Nanobody swaps against an RloB family protein

The target is an RloB family protein from Methylobacterium: MRQPTNGFGKSLKPRISGKKRSKSRVIAVAYDGERTEDRYFKGWKIQIGTAATEIRPYYVKSGGNVLQAVEKCVQWLEREGPFEEIYCVCDTDDTTAENLRKAMALAASKNINLCLSTRSFEVWIALHWDGMSSAPVSSEDDAIALVAKNYKAYNKKCKEVEFNVLFQRTDIACRNAEALIKRNLPNPATDVHKLVRKLLNIYNKIKNNSKVKKK

The starting nanobody, numbered sequentially along its chain: QVQLQESGGGLVQAGGSLRLSCAVSGSTSNIAIVGWYRQAPGKQREFVASITSEGDTYYRDSVKGRFTISRDNAKNTVYLQMNSLKPEDTAVYYCNAMEIRYGGYIYLYEYWGQGTQVTVSS

Backbone model:
Amino acid sequence: MRQPTNGFGKSLKPRISGKKRSKSRVIAVAYDGERTEDRYFKGWKIQIGTAATEIRPYYVKSGGNVLQAVEKCVQWLEREGPFEEIYCVCDTDDTTAENLRKAMALAASKNINLCLSTRSFEVWIALHWDGMSSAPVSSEDDAIALVAKNYKAYNKKCKEVEFNVLFQRTDIACRNAEALIKRNLPNPATDVHKLVRKLLNIYNKIKNNSKVKKK
Amino acid sequence: QVQLQESGGGLVQAGGSLRLSCAVSGSTSNIAIVGWYRQAPGKQREFVASITSEGDTYYRDSVKGRFTISRDNAKNTVYLQMNSLKPEDTAVYYCNAMEIRYGGYIYLYEYWGQGTQVTVSS
């Protein structure tokens, strides 16, 4: 057994690649959520596969600040880009209006698609069951309760939902998010569906092509 | 609701300068970011520069040091000073304004101008 050092750090960076995938159809997705977002977007990577389009998930450790998340996303783009498209998925939490404007301007300057949830990604998760929330999400406990209403296993100790459960409900989540935006509420709010609708469309095209070819 | 009028485009020789103007009118109190994009024939539209309501500026790397974005709040006008112009800068330049409504930053409105042609001859 070799050490987990430079020649042996494979358990840390196994054959990775990701280096200069200039002409592949890579949709890059950065997010500031170590567990829920990471599991979710890795699930999409597996679901779509790598034949025509690859989803490249990347956890950025940003300290809960939209501007920091975007800055780290820019660093990632500079190291590993270009990508066909790049998304940065963040919670707004307590980001100030000034820092939010800076984050939006920075993202636009780098062609990074910023996808936000106010105040947290749990808003997007909860929309998989219904879109009826009108009460502001003011705390972590509020966010947990929003998901736990329909997924009882969700709690502070285990903030996870199985990908297959969410995947099967993706279309309803997107429709609920579109309806929520029309209500023009400052909280709760999410535009994560802009990314996920695209992922679903890619998946559906792949599956239709596979069915046609097998027939 | 918000209207953008570009001016200042034209034909210029390489090495020359132009100043583009974007007059922003209508219900402007929530305009948070004003910027410039450009599109050459057969190419995708690309970011050039932007300025926030707080005065922070951002530039595409290829124009940094040559282009300067600025704002006159009294006139609700954003300027793009373009110096040391190159044939590669030839494009239609579009003004873009981003409205962030109080309490609704996810619900953003974008506004686009009609574009102004900039042609840089060698």

All structures and outcomes here are computed predictions, untested by experiment.

1. Should I prioritize S53W+E54Y when choosing which binders to make? Result: No; predicted binding falls sharply from that of the starting design, which remains the parent. In the parent's CDR2, Ser53 grazes target Arg101, while Glu54 lies against target Glu98 and forms a salt bridge with that arginine. The mutant cannot be placed reliably, perhaps because it loses the charge pair while adding two bulky rings.

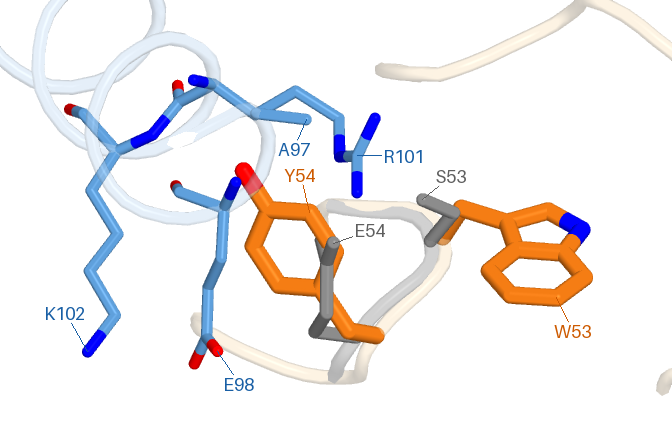
S53W and E54Y overlaid on the parent's pose, with old side chains gray, new ones orange and target residues, including Glu98 and Arg101, blue. Each close-up shows one of several predicted models, with close polar atoms joined by dashes; the text goes by what most predictions agree on, which may be fewer bonds.

2. Does Y58L+Y105R reduce binding to the target? Result: Yes, a large reduction is predicted. Binder Tyr58 rests on target Ala105 and Leu106, and Tyr105 in CDR3 meets target Thr92, Leu100, Met104 and Leu116. No dependable pose emerges for the mutant, suggesting that these mostly nonpolar surfaces suit rings better than a smaller leucine or a charged arginine.

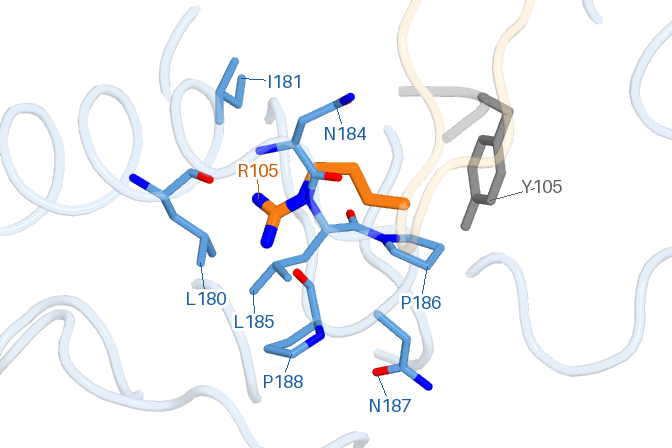
Y105R overlaid on the parent's pose, with target Ile181, Asn184 and Pro186.

3. Does G103N+I106L impair binding? Result: Yes, modelled binding is badly impaired. In the parent's CDR3, Gly103 makes no lasting contact and Ile106 sits against target Ala189. The mutant's placement is uncertain, and these sparse contacts do not explain the loss.

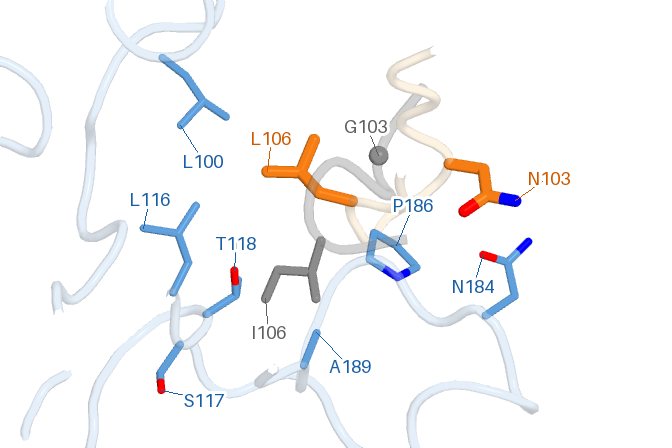
G103N and I106L overlaid on the parent's pose, with target Leu116, Pro186 and Ala189.

4. Suppose someone swaps in T52Y+E54Y. Would that be an upgrade? Result: No, a steep downgrade in predicted binding. Binder Thr52 only brushes target Arg101 and Ala105, but Glu54 pairs with that arginine. With tyrosines at both CDR2 positions, no convincing pose appears; crowding or the missing salt bridge could be responsible.

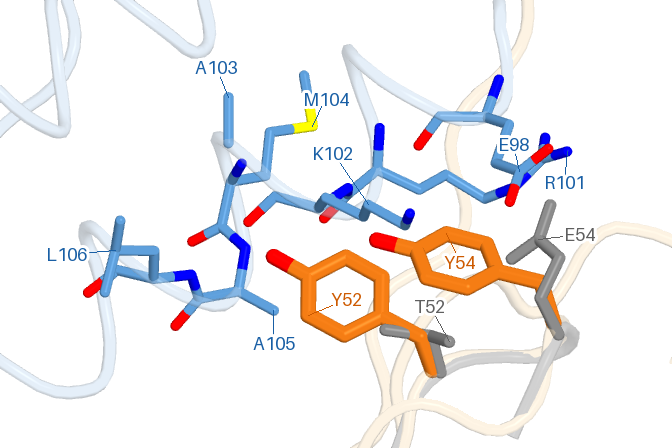
T52Y and E54Y overlaid on the parent's pose, with target Glu98, Arg101 and Ala105.

5. Does Y102L+Y109R represent an improvement in binding? Result: Yes, a predicted improvement, and this mutant becomes the parent. Neither CDR3 tyrosine has a steady partner, whereas the new Leu102 skims target Ala97 and Arg101, and the new Arg109 just reaches target Asn184. These light contacts may help, though neither swap can be credited alone.

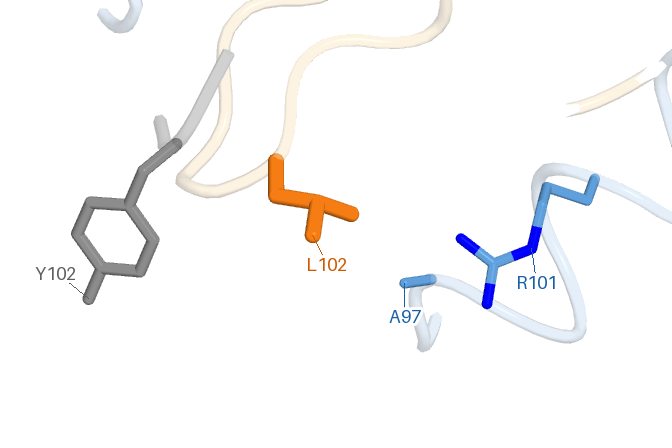
Y102L with target Ala97 and Arg101.

6. Might D56V+R101Q+Y111N be expected to bind more poorly? Result: Yes, much poorer binding is expected. Binder Val56 gains contact with target Lys102, and the like-charge approaches of binder Asp56 and Glu54 to target Glu98 disappear. Binder position 101 still grazes target Asn184, and position 111 stays unengaged. These seemingly harmless changes leave the drop unexplained.

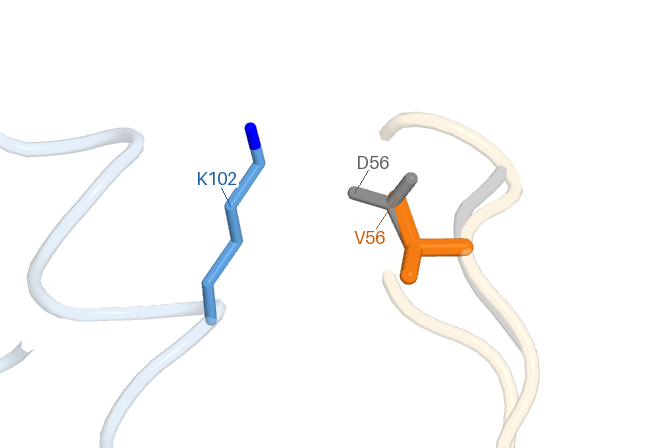
D56V with target Lys102.

7. Should I put Y58L+G103A+Y111R high on the list of binders to make? Result: No; computed binding drops steeply. The parent's Tyr58 covers target Ala105, Leu106 and Ser109, while its Gly103 brushes target Pro186 and its Tyr111 has no steady partner. The mutant lacks a reliable pose. Y58L also appears in mutant 2, hinting that leucine cannot replace the ring on this helix.

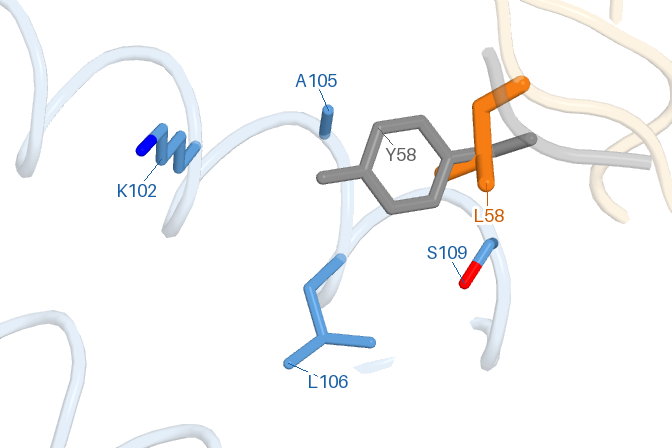
Y58L with target Lys102, Ala105, Leu106 and Ser109.

8. Does R101L+G103S reduce binding? Result: No, predicted binding holds about level, and the parent is kept. Binder Leu101 touches target Asn184 as lightly as the arginine it replaces, while Ser103 makes fuller contact with target Pro186 than glycine does. The binder's charge at position 101 appears dispensable in this pairing.

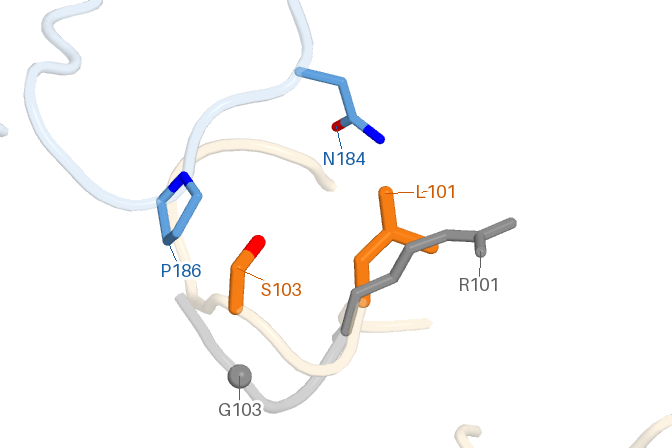
R101L and G103S with target Asn184 and Pro186, the parent overlaid on the mutant's pose.

9. Does E54N+Y105F impair binding? Result: Yes, it is predicted to. Neutral binder Asn54 loses the salt bridge and only skims target Glu98 and Arg101, although binder Thr52 now presses on that arginine. The ring at binder position 105 moves from target Pro186 and Ala189 to Leu185 and Pro186. The lost charge pair is a plausible cause, but the missing hydroxyl may also matter.

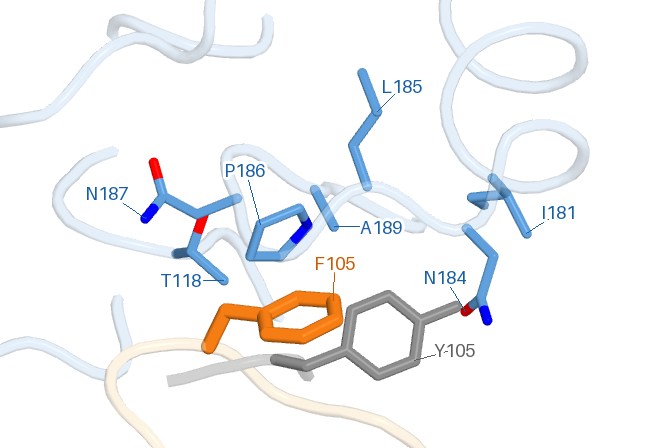
Y105F with target Leu185, Pro186 and Ala189.

10. Suppose M98I+I106L is swapped in. Is that an upgrade? Result: Yes, an upgrade in modelled binding, and both swaps carry forward. The pose shifts, and binder Leu106 keeps target Ala189 and Thr190 while trading Leu116 for Asp191. Binder position 98 grazes target Met104 before and after. Leucine's different branching may fit this target loop better, though its effect is not isolated.

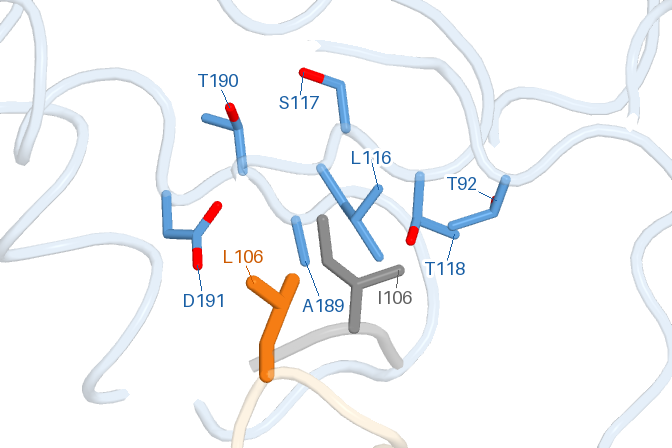
I106L with target Leu116, Ala189, Thr190 and Asp191.

11. Is T52S+Y105F+Y107R an improvement? Result: No, a major regression in predicted binding. The parent's Tyr107 lies along target Ile181, Asn184 and Leu185 and hydrogen-bonds to that leucine's backbone. Binder Tyr105 meets target Leu100, and binder Thr52 brushes target Arg101 and Ala105. The mutant has no trustworthy placement, possibly because flexible arginine cannot reproduce the ring's fit at position 107.

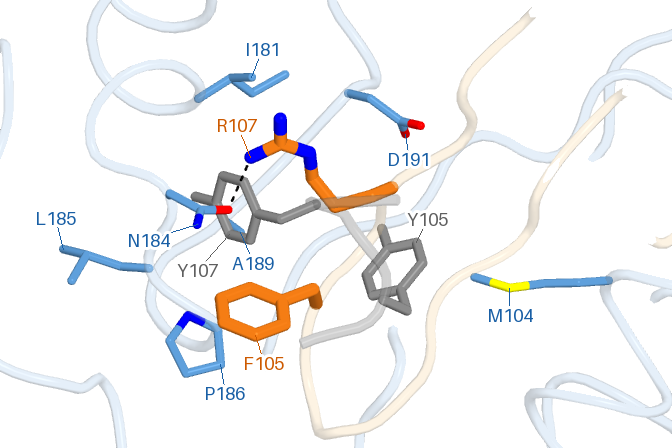
Y105F and Y107R with target Met104, Ile181, Asn184 and Leu185.

12. Might D56E+Y58N+Y105V bind more poorly? Result: Yes, far poorer binding is expected. Binder Asp56 touches target Lys102 near the like-charged Glu98, while the binder's Tyr58 and Tyr105 cover target Ala105, Leu106 and Leu100 between them. No firm pose survives. Since glutamate keeps the charge, losing both rings from nonpolar surfaces seems the likelier cause.

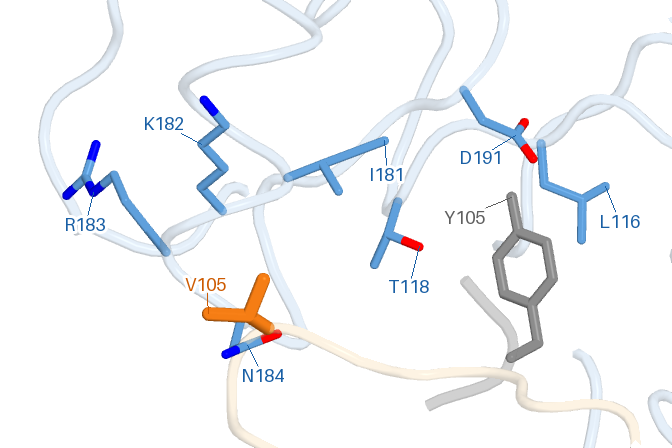
Y105V overlaid on the parent's pose, with target Leu116, Ile181 and Asn184.

13. Does I33K+E54D deserve priority among binders to make? Result: No; predicted binding falls a long way. Ile33 in CDR1 sits on target Met104 and Ala105, and binder Glu54 pairs with target Arg101. The mutant's position is unresolved. Lysine may put charge onto a nonpolar patch, and the shorter aspartate may reach the arginine less easily.

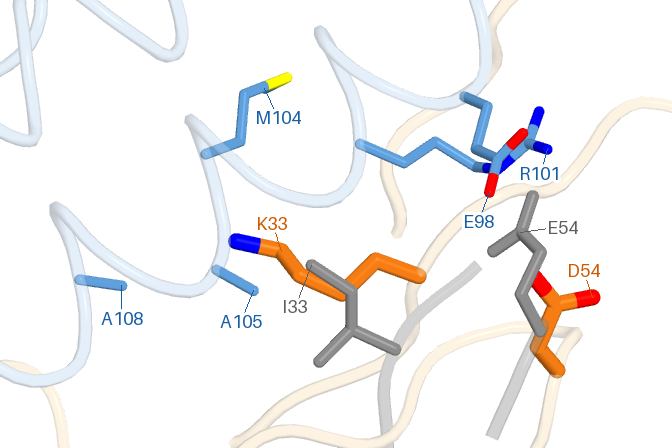
I33K and E54D with target Glu98, Arg101, Met104 and Ala105.

14. Does I98Y+L108F reduce binding? Result: Yes, computed binding is greatly reduced. Binder Ile98 and Leu108 both touch target Met104, the former lightly; in the mutant, Tyr98 grazes target Ala108 and Phe108 has no steady contact. As the pose shifts, binder Leu106 loses target Asp191, and binder Tyr107 loses its packing and hydrogen bond with target Leu185. The larger rings may push CDR3 out of place.

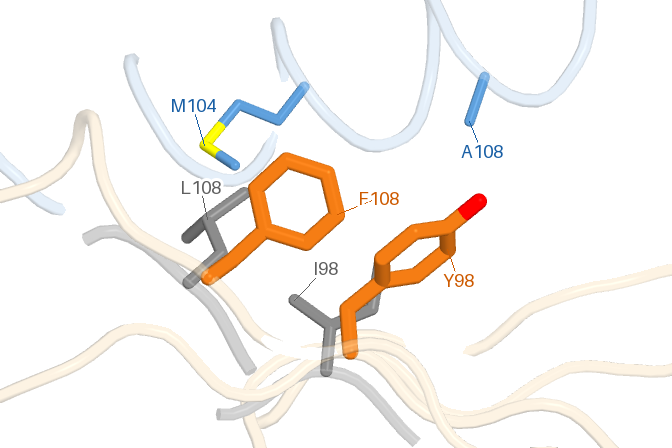
I98Y and L108F with target Met104 and Ala108.

15. Does T52I+I100V+E110N impair binding? Result: No, it improves predicted binding, and the mutant becomes the parent. Binder Ile52 rests on target Lys102, replacing threonine's faint contacts with target Arg101 and Ala105. Binder Val100 gives up target Arg101 and Met104, and binder position 110 stays unengaged. In the shifted pose, binder Asp56 leaves target Glu98 and turns its contact with Lys102 into a salt bridge, while binder Phe47 and Tyr105 gain target Ala108 and Arg101, respectively. Better charge pairing may contribute to the gain.

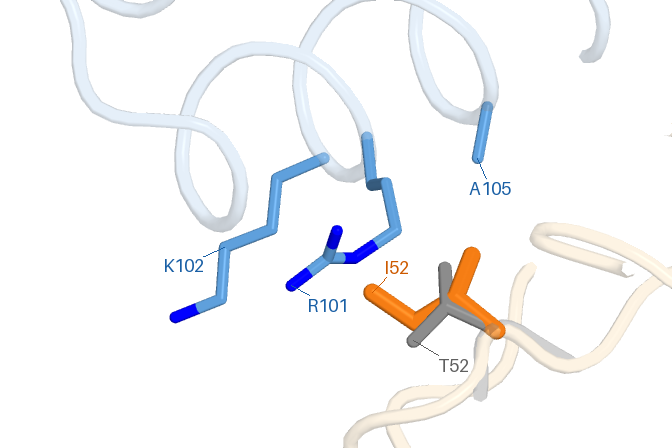
T52I with target Arg101, Lys102 and Ala105.

16. Suppose someone swaps in I52M+D56G+Y58V. Would that be an upgrade? Result: No, a severe downgrade is predicted. The parent's Ile52 and Asp56 hold target Lys102 by packing and charge, and its Tyr58 covers target Ala105 and Leu106. The mutant cannot be placed with confidence, plausibly because glycine removes the salt bridge and valine covers less of the helix.

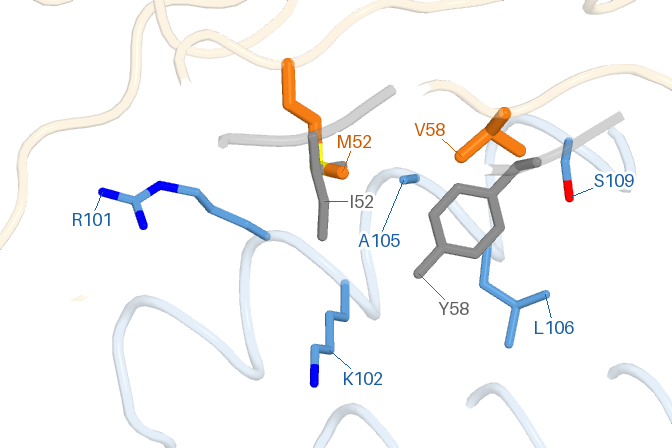
I52M and Y58V with target Lys102, Ala105 and Leu106.

The best design is mutant 15, which carries T52I+M98I+I100V+Y102L+I106L+Y109R+E110N and is predicted to bind far better than the start, with a confidently modelled interface: QVQLQESGGGLVQAGGSLRLSCAVSGSTSNIAIVGWYRQAPGKQREFVASIISEGDTYYRDSVKGRFTISRDNAKNTVYLQMNSLKPEDTAVYYCNAIEVRLGGYLYLRNYWGQGTQVTVSS

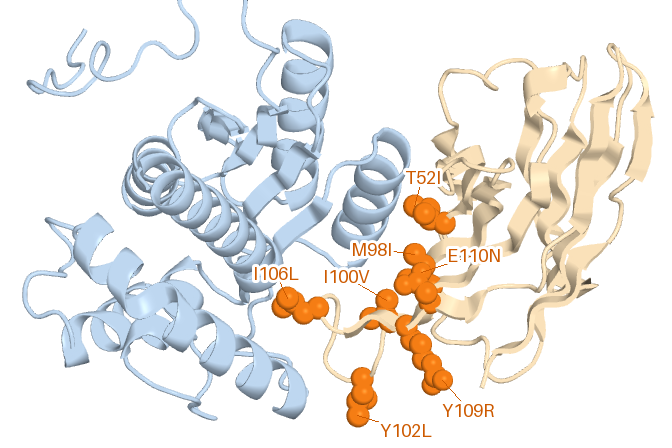
The final complex, with the target pale blue, the binder pale orange and side chains that differ from the start as orange spheres.

The predictions favor a binder that covers the nonpolar part of the target's helix and pairs acids with its basic residues. Hydrophobic Ile33 and Leu108 of the binder meet target Met104, and its aromatic Tyr58 and Phe47 cover target Ala105, Leu106, Ala108 and Ser109. Binder Glu54, Asp56 and Asp61 pair with target Arg101, Lys102 and Lys110, respectively, with binder Ile52 also against that first lysine.

In CDR3, they favor Tyr105 against target Ala97, Leu100 and Met104, with a hydrogen bond to target Arg101. Binder Leu106 supplies an aliphatic side chain between target Leu116 and the loop from Ala189 to Asp191, and binder Tyr107 supplies a ring against target Ile181 and a hydrogen bond to the backbone of target Leu185.

The predictions argue against replacing the binder's Glu54, Asp56 or tyrosines 58, 105 and 107, placing lysine at 33, or adding rings at 98 and 108. Every mutant combines swaps, so these preferences at single positions remain inferences.